The target is an unannotated protein from an Actinomycetes bacterium, possibly a single domain of it.

Target sequence: MIVHPTAAVIGCHVWPAGSGVPIAADPLVLDWGGPVGDRHHGLTMRAGSRQSRYVAKGTEVRNHRQVSIVEESELDEVAASLGIASIGPGLVADNIYLSGAAGLTALPPMTRLVFSSGAVVVLGGENDPCAITGRLVAAVHGTAPSAFTRAAAGKRGVTGWVECPGEIRPGDTAEIRGK

Starting minibinder: GKRERIRREVEDALKYFLEYSSGVLADIKNNKNPKEIRYYQRALDNAVDFFLDFLEEKEEELKQ

In silico complex, binder last:
Amino acid sequence: MIVHPTAAVIGCHVWPAGSGVPIAADPLVLDWGGPVGDRHHGLTMRAGSRQSRYVAKGTEVRNHRQVSIVEESELDEVAASLGIASIGPGLVADNIYLSGAAGLTALPPMTRLVFSSGAVVVLGGENDPCAITGRLVAAVHGTAPSAFTRAAAGKRGVTGWVECPGEIRPGDTAEIRGK
Amino acid sequence: GKRERIRREVEDALKYFLEYSSGVLADIKNNKNPKEIRYYQRALDNAVDFFLDFLEEKEEELKQ
Repeated sequence: MIVHPTAAVIGCHVWPAGSGVPIAADPLVLDWGGPVGDRHHGLTMRAGSRQSRYVAKGTEVRNHRQVSIVEESELDEVAASLGIASIGPGLVADNIYLSGAAGLTALPPMTRLVFSSGAVVVLGGENDPCAITGRLVAAVHGTAPSAFTRAAAGKRGVTGWVECPGEIRPGDTAEIRGK
Repeated sequence: GKRERIRREVEDALKYFLEYSSGVLADIKNNKNPKEIRYYQRALDNAVDFFLDFLEEKEEELKQ
């Protein structure tokens, strides 16, 4: 499948530690630790189950999951599978909600998103399933706790880390560039 | 009080975790595709991580 080379930024969001839900960010400020104000912001993180093949849980490691990015057409497929009208910007705790990047979740690791502002995010690949996002979707749409995880296989977007700091706003563009 | 509020939050989180995990386990049981099974196994592992992190957070909150 040919992936569209340029996408549009529809929305930007952070999920602060003190907030029950994600909130809109305009601008979304990316520094070396990722989205400023987000609960996942940091140069490092504690290793969890995703890293347990390589290091003991709790080990301080580099944060390669700073930014969560999703795509409209992929989430439209998820919504159809769930029998709901849509999954809107920010609902799945996405930092960046794109349109025009069909196939985003399948993009290989080390793909860059180069934003019109000059910010650059390196993709680490498909975002792993998360019970928390299922809870956010359930709170709005009344879906069963695990339903989002089931419906979102291969369509839940990607995570990545900041290669070039900068600001991102709704209306900006993102170019998809291979390694 | 604070102890009672935290108890309710933990009970609610536990109920959610159990419902979520039961659904994911059913998906594993009903699936023959190894790639999809691994996807659901990662989902369960992540749910455990989040629940344990939640418990640690509430333990610290009780200490103030």

All structures and binding outcomes here are computed predictions, not assay results.

## Design 1: position 16

Change: Y to K at position 16, in the binder's first helix. Predicted effect on its hold on the target: looser. Y16 rests against the target's A131, R135 and P145 and hydrogen-bonds to their backbone. Lysine keeps no steady contact, and binder E19 and Y40 also lose contacts. In this setting, nothing seems to compensate for the missing ring. The starting design remains the incumbent.

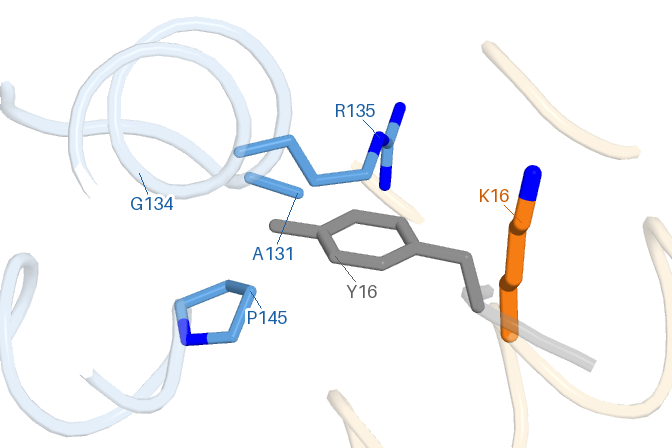
Y to K at position 16 near target A131, R135 and P145, with the old side chain gray, the new one orange and target residues blue. Dashes in these pictures mark polar contacts in a single prediction; the text counts only contacts that most of the models share.

## Design 2: positions 19, 20, 49 and 50

Relative to the incumbent, swapping E to R at position 19, Y to R at 20, D to V at 49 and F to L at 50 is predicted to bind far worse. No reliable bound arrangement emerges. In the incumbent, Y20 lies across target A131, P145, S146 and T149, while D49 hydrogen-bonds to target S49 and pairs with K57. Losing either could be costly, but the swaps cannot be separated.

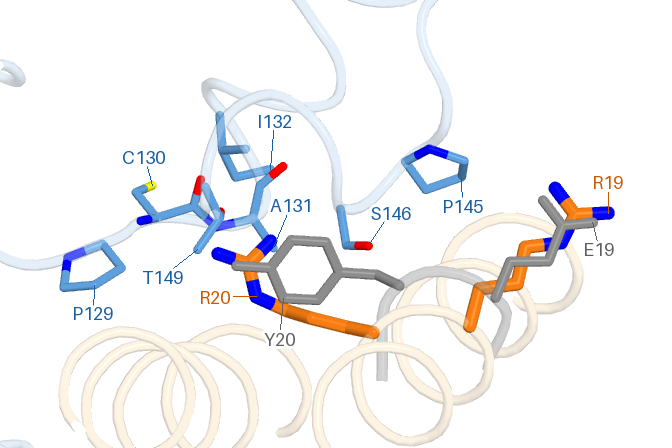
Y to R at 20 and E to R at 19, overlaid on the incumbent's pose near target A131, P145, S146 and T149.

## Design 3: position 50

If F is swapped to E at position 50, in the second helix, predicted binding is better. Phenylalanine only leans on target I132. Glutamate keeps that contact and adds hydrogen bonds to the backbone of A131 and I132, although binder N46 loses its bond to target S49. A131 and I132 begin a helix, where exposed amide groups and a partial positive charge plausibly suit a carboxylate. This design becomes the incumbent.

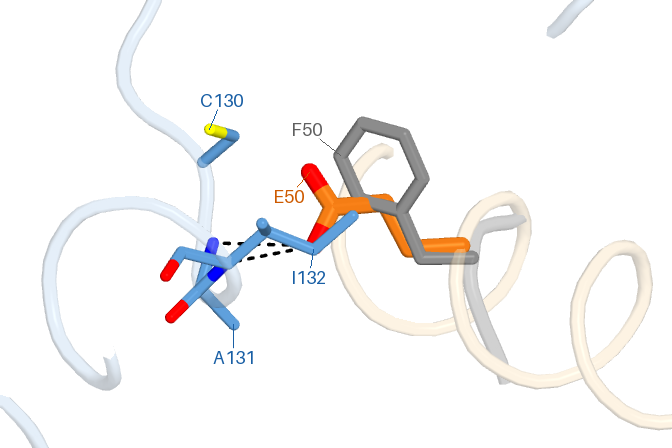
F to E at 50 beside target C130, A131 and I132.

## Design 4: positions 12, 14, 16 and 32

Change: D to E at position 12, L to Y at 14, Y to K at 16 and K to S at 32. Predicted hold: neither tighter nor looser. The new residues at 12, 14 and 32 make no lasting target contact. K16 only grazes target R135, and binder E50 loses its backbone bonds. The contacts do not explain why these losses are tolerated, and the incumbent stays.

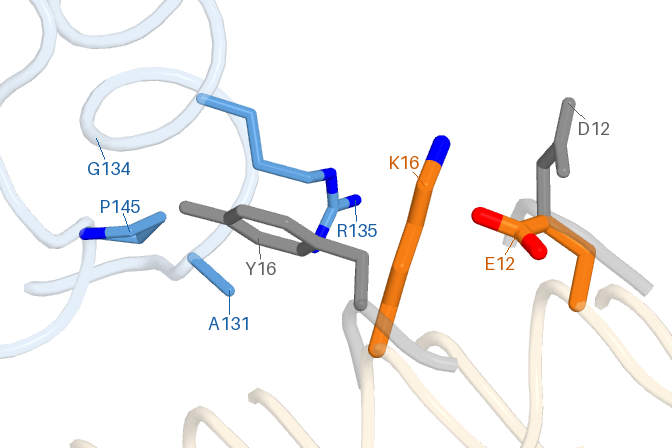
Y to K at 16 and D to E at 12, with target A131, R135 and P145.

## Design 5: position 13

Relative to the incumbent, A to E at position 13 is predicted to bind about the same. Alanine hardly reaches target R135, whereas glutamate forms a salt bridge with it. Binder E56 also pairs with target R46. Exposed salt bridges often barely repay the cost of shedding water, which may apply here. The swap is not kept.

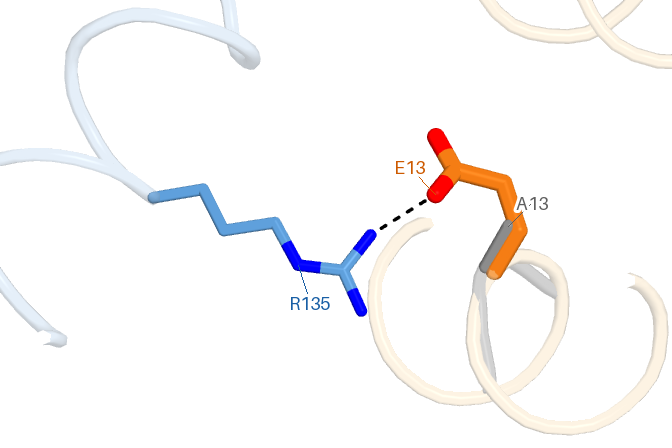
A to E at 13 beside target R135.

## Design 6: positions 40, 43, 46 and 50

If the second helix takes Y to F at position 40, A to F at 43, N to D at 46 and E to M at 50, binding is expected to be much poorer. F43 spreads over target D128, P129, T149 and A153, and D46 pairs with target R50. However, the backbone bonds from positions 46 and 50 disappear, F40 leaves target T149, and binder Y39 loses P129 and T149. The ring at 43 may crowd out Y39, though no swap is isolated.

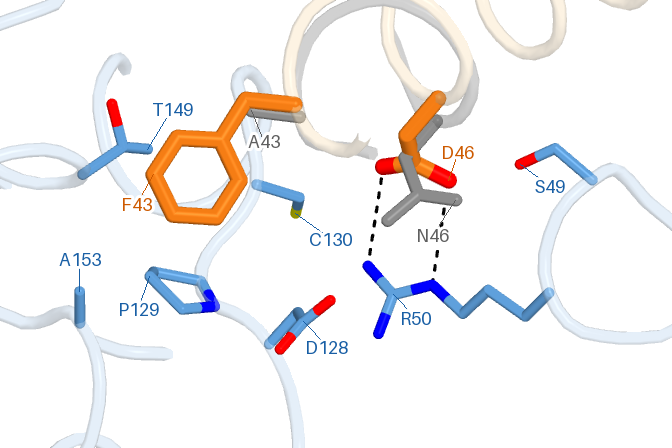
N to D at 46 and A to F at 43, among target S49, R50, D128, P129 and T149.

## Design 7: position 52

Change: L to E at position 52. Predicted hold: essentially unchanged. Leucine has no steady partner, while glutamate bridges to target K57, and binder D53 and E56 pair with target R46. These charge pairs at the edge of the interface appear to add little, and the incumbent stands.

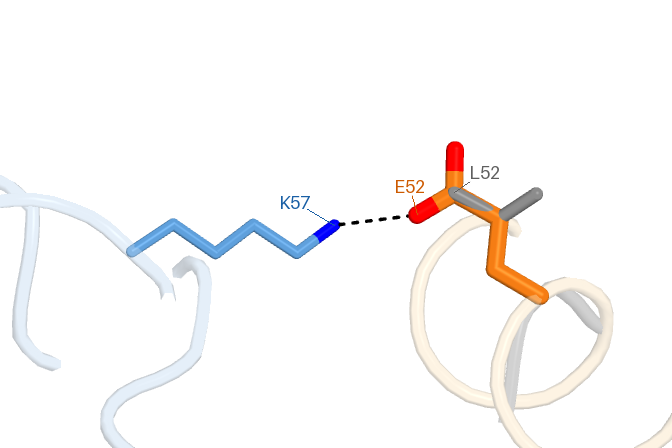
L to E at 52 beside target K57.

## Design 8: positions 19, 23, 45 and 49

Relative to the incumbent, E to I at position 19, G to N at 23, D to L at 45 and D to H at 49 together are predicted to bind worse. I19 keeps contact with target P145, N23 bonds to its backbone, and L45 has no stable partner. H49 still touches target S49 but lacks aspartate's hydrogen bonds and its salt bridge to K57. Binder Y39 also loses its bond to A153. The lost aspartate at 49 is a plausible but unproven cause.

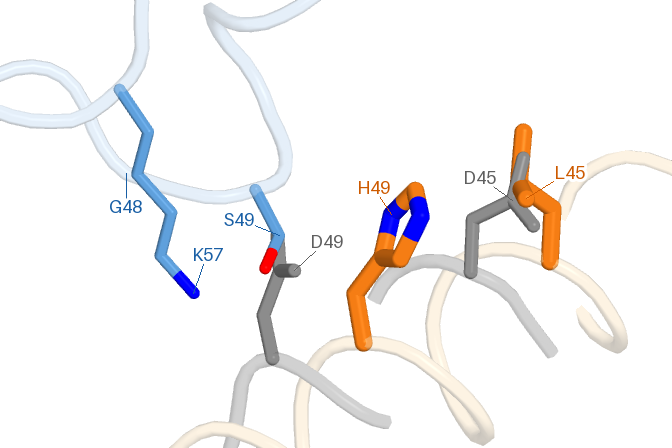
D to H at 49 and D to L at 45, near target G48, S49 and K57.

## Design 9: position 19

If E is swapped to R at position 19, predicted binding is comparable. Both side chains rest on target P145, suggesting that this contact uses their hydrocarbon stems and cares little about charge. This swap alone therefore does not explain design 2. It is not kept.

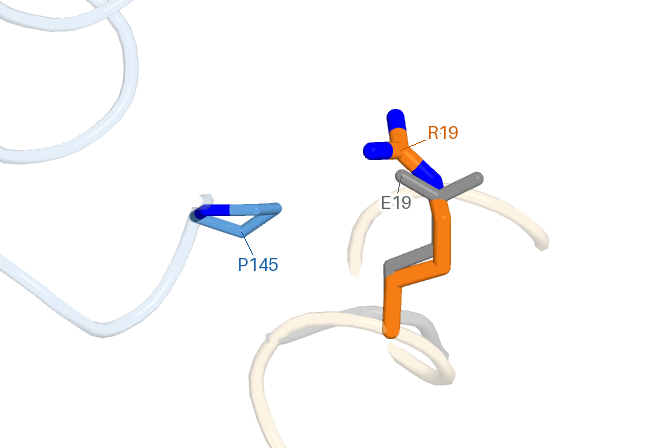
E to R at 19 against target P145.

## Design 10: positions 13, 22, 40 and 50

Change: A to D at position 13, S to A at 22, Y to F at 40 and E to Q at 50. Predicted hold: about the same. D13 pairs with target R135, position 22 stays out of contact, and F40 preserves the packing against T149 and R150. Q50 touches I132 without glutamate's backbone bonds, so these seem dispensable here, unless another swap offsets their loss. The incumbent remains.

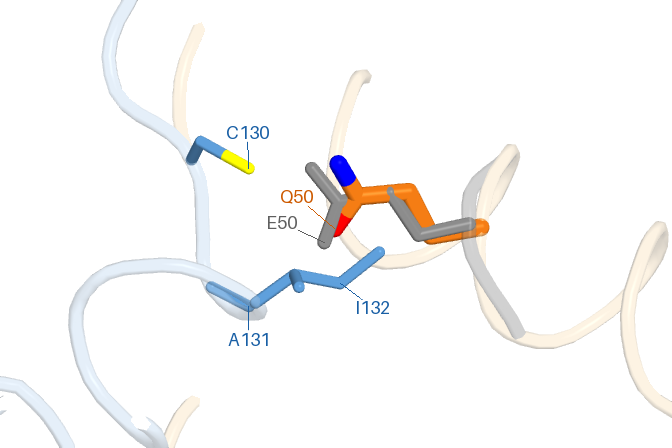
E to Q at 50 beside target C130, A131 and I132.

## Design 11: positions 16, 24, 46 and 47

Relative to the incumbent, Y to Q at position 16, V to Q at 24, N to D at 46 and A to I at 47 are together predicted to bind far worse. The complex cannot be modelled reliably. The swaps remove the ring at 16, alter the residue that bonds to target P129's backbone, and enlarge side chains that only brush S146 and A131. Any of these could contribute.

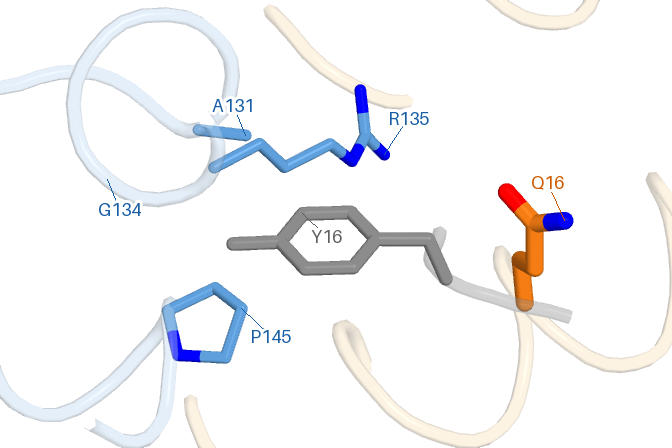
Y to Q at 16 near target A131, R135 and P145.

## Design 12: position 50

If E is swapped to K at position 50, binding is expected to be much poorer. No dependable pose remains. Glutamate accepts hydrogen bonds from the backbone of target A131 and I132. Lysine cannot, and its positive charge probably clashes with the start of that helix, which would explain why neutral glutamine can be tolerated.

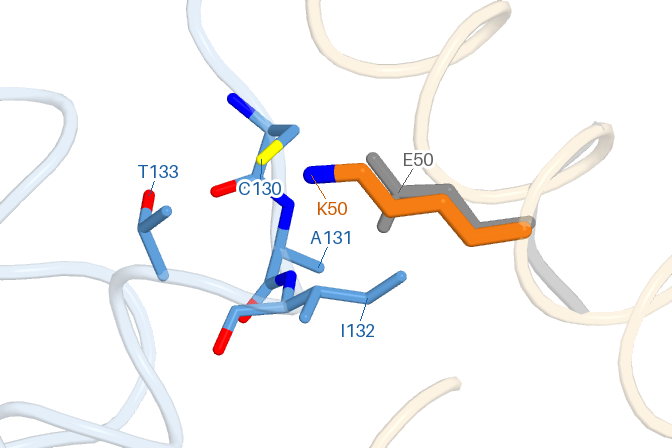
E to K at 50, overlaid on the incumbent's pose beside target A131 and I132.

## Design 13: positions 7, 13, 16 and 38

Change: R to K at position 7, A to E at 13, Y to K at 16 and R to A at 38. Predicted hold: tighter. Positions 7 and 38 lack steady target contacts before and after. E13 forms a salt bridge with target R135 and K16 lies against that arginine, while tyrosine's other contacts go and binder E19 leaves P145.

Neither E13 nor K16 helped alone, although K16 was tested singly only with F50 present. They sit about a helical turn apart and might stabilize each other, but the contacts do not establish the source of the gain. All four swaps enter the new incumbent.

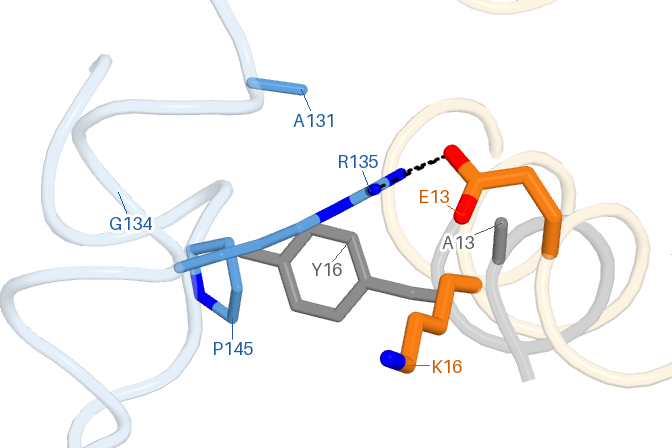
Y to K at 16 and A to E at 13, with target A131, R135 and P145.

## Design 14: position 52

Relative to the new incumbent, L to E at position 52 is predicted to bind about the same. Glutamate again reaches target K57 where leucine makes no steady contact. Binder D49 already pairs with that lysine, which may leave little to gain. Leucine stays.

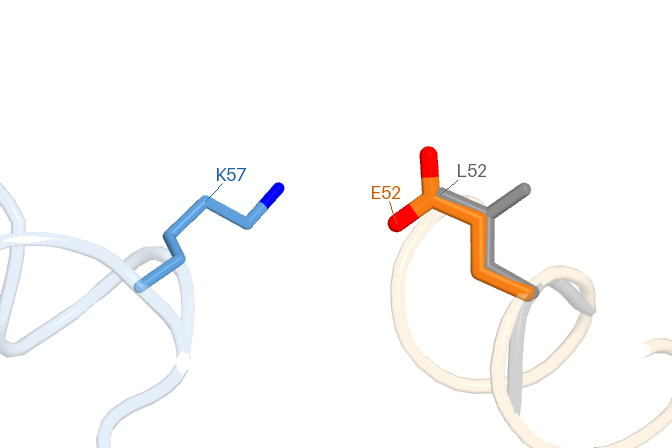
L to E at 52 next to target K57.

## Design 15: position 17

If F is swapped to L at position 17, predicted binding is comparable. Either residue only skims target R135, so the ring seems unimportant to the interface. Binder N46 gains a contact with target R50, but the incumbent is retained.

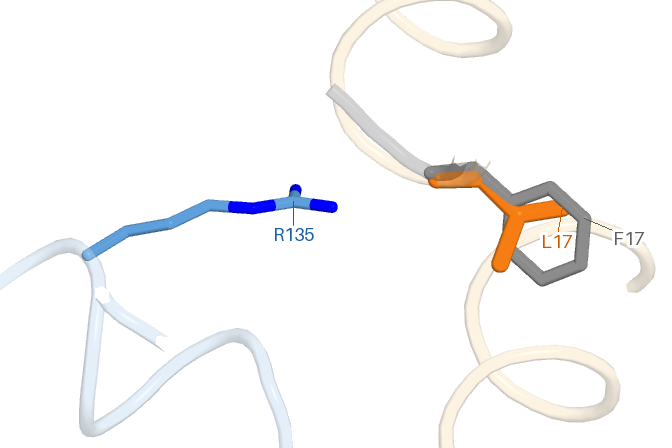
F to L at 17 near target R135.

## Design 16: positions 42, 45, 46 and 50

Change: R to Y at position 42, D to E at 45, N to T at 46 and E to N at 50. Predicted hold: far looser, with no credible bound model. In the incumbent, R42 pairs with target D128, D45 touches S49, and N46 and E50 bond to the backbone of P129 and A131. Tyrosine cannot supply the charge pair, and the shorter residues at 46 and 50 may fall short, but individual effects are unknown.

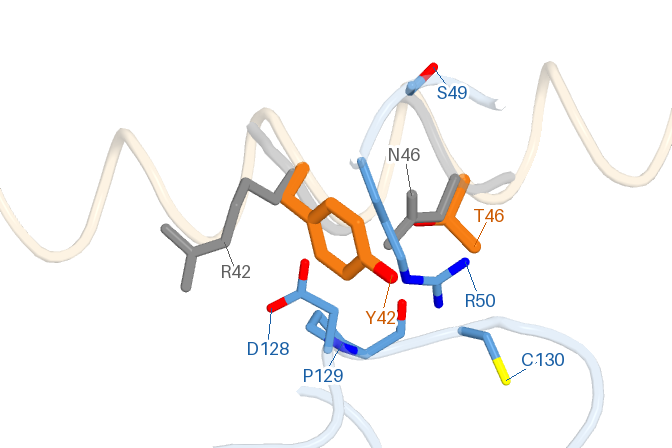
R to Y at 42 and N to T at 46, overlaid on the incumbent's pose near target R50, D128 and P129.

## Design 17: positions 13, 40, 46 and 50

Relative to the incumbent, E to Y at position 13, Y to K at 40, N to T at 46 and E to F at 50 are together predicted to bind far worse. No trustworthy pose is found. The swaps remove the acids facing target R135 and A131, replace the asparagine at P129, and put a positive charge where a ring met R150. F50 is compatible with a bound pose in the starting design, so it is unlikely to be the whole cause.

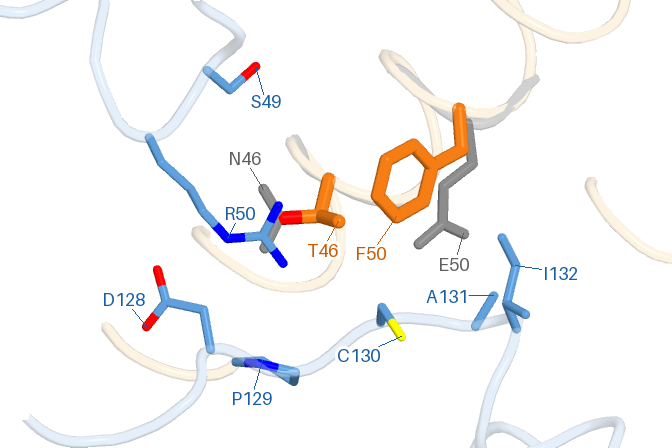
E to F at 50 and N to T at 46, overlaid on the incumbent's pose near target P129, A131 and I132.

## What the target wants

Design 13 is the best overall, with a confidently modelled interface and better predicted binding than the start. It carries K7, E13, K16, A38 and E50.

Final sequence: GKRERIKREVEDELKKFLEYSSGVLADIKNNKNPKEIAYYQRALDNAVDEFLDFLEEKEEELKQ

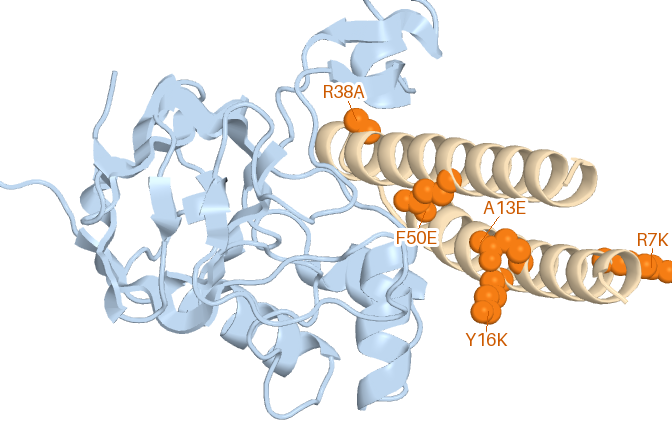
The final complex, with the target pale blue, the binder pale orange and side chains changed from the start as orange spheres.

The predictions favor glutamate at binder position 50, facing the start of the target helix at A131 and I132. It is the only swap that improves predicted binding alone, while lysine there is strongly disfavored.

The modelled interface also rests on binder Y20 over target A131, P145, S146 and T149, Y39 over P129, T149 and A153, and an aromatic residue at 40 against T149 and R150. Around these, binder D27 pairs with target R150, R42 with D128, and D49 with K57 while also bonding to S49. A small residue at 43 and asparagine at 46 suit the loop at P129. Every design replacing N46 or D49 fares worse, though always with other swaps present, so keeping them is a precaution.

Near target R135, the predictions favor E13 and K16 in combination with K7 and A38, and caution against introducing K16 alone. Binder positions 17, 19 and 52 tolerate the single swaps tried, and extra salt bridges at the rim bring no clear predicted gain by themselves.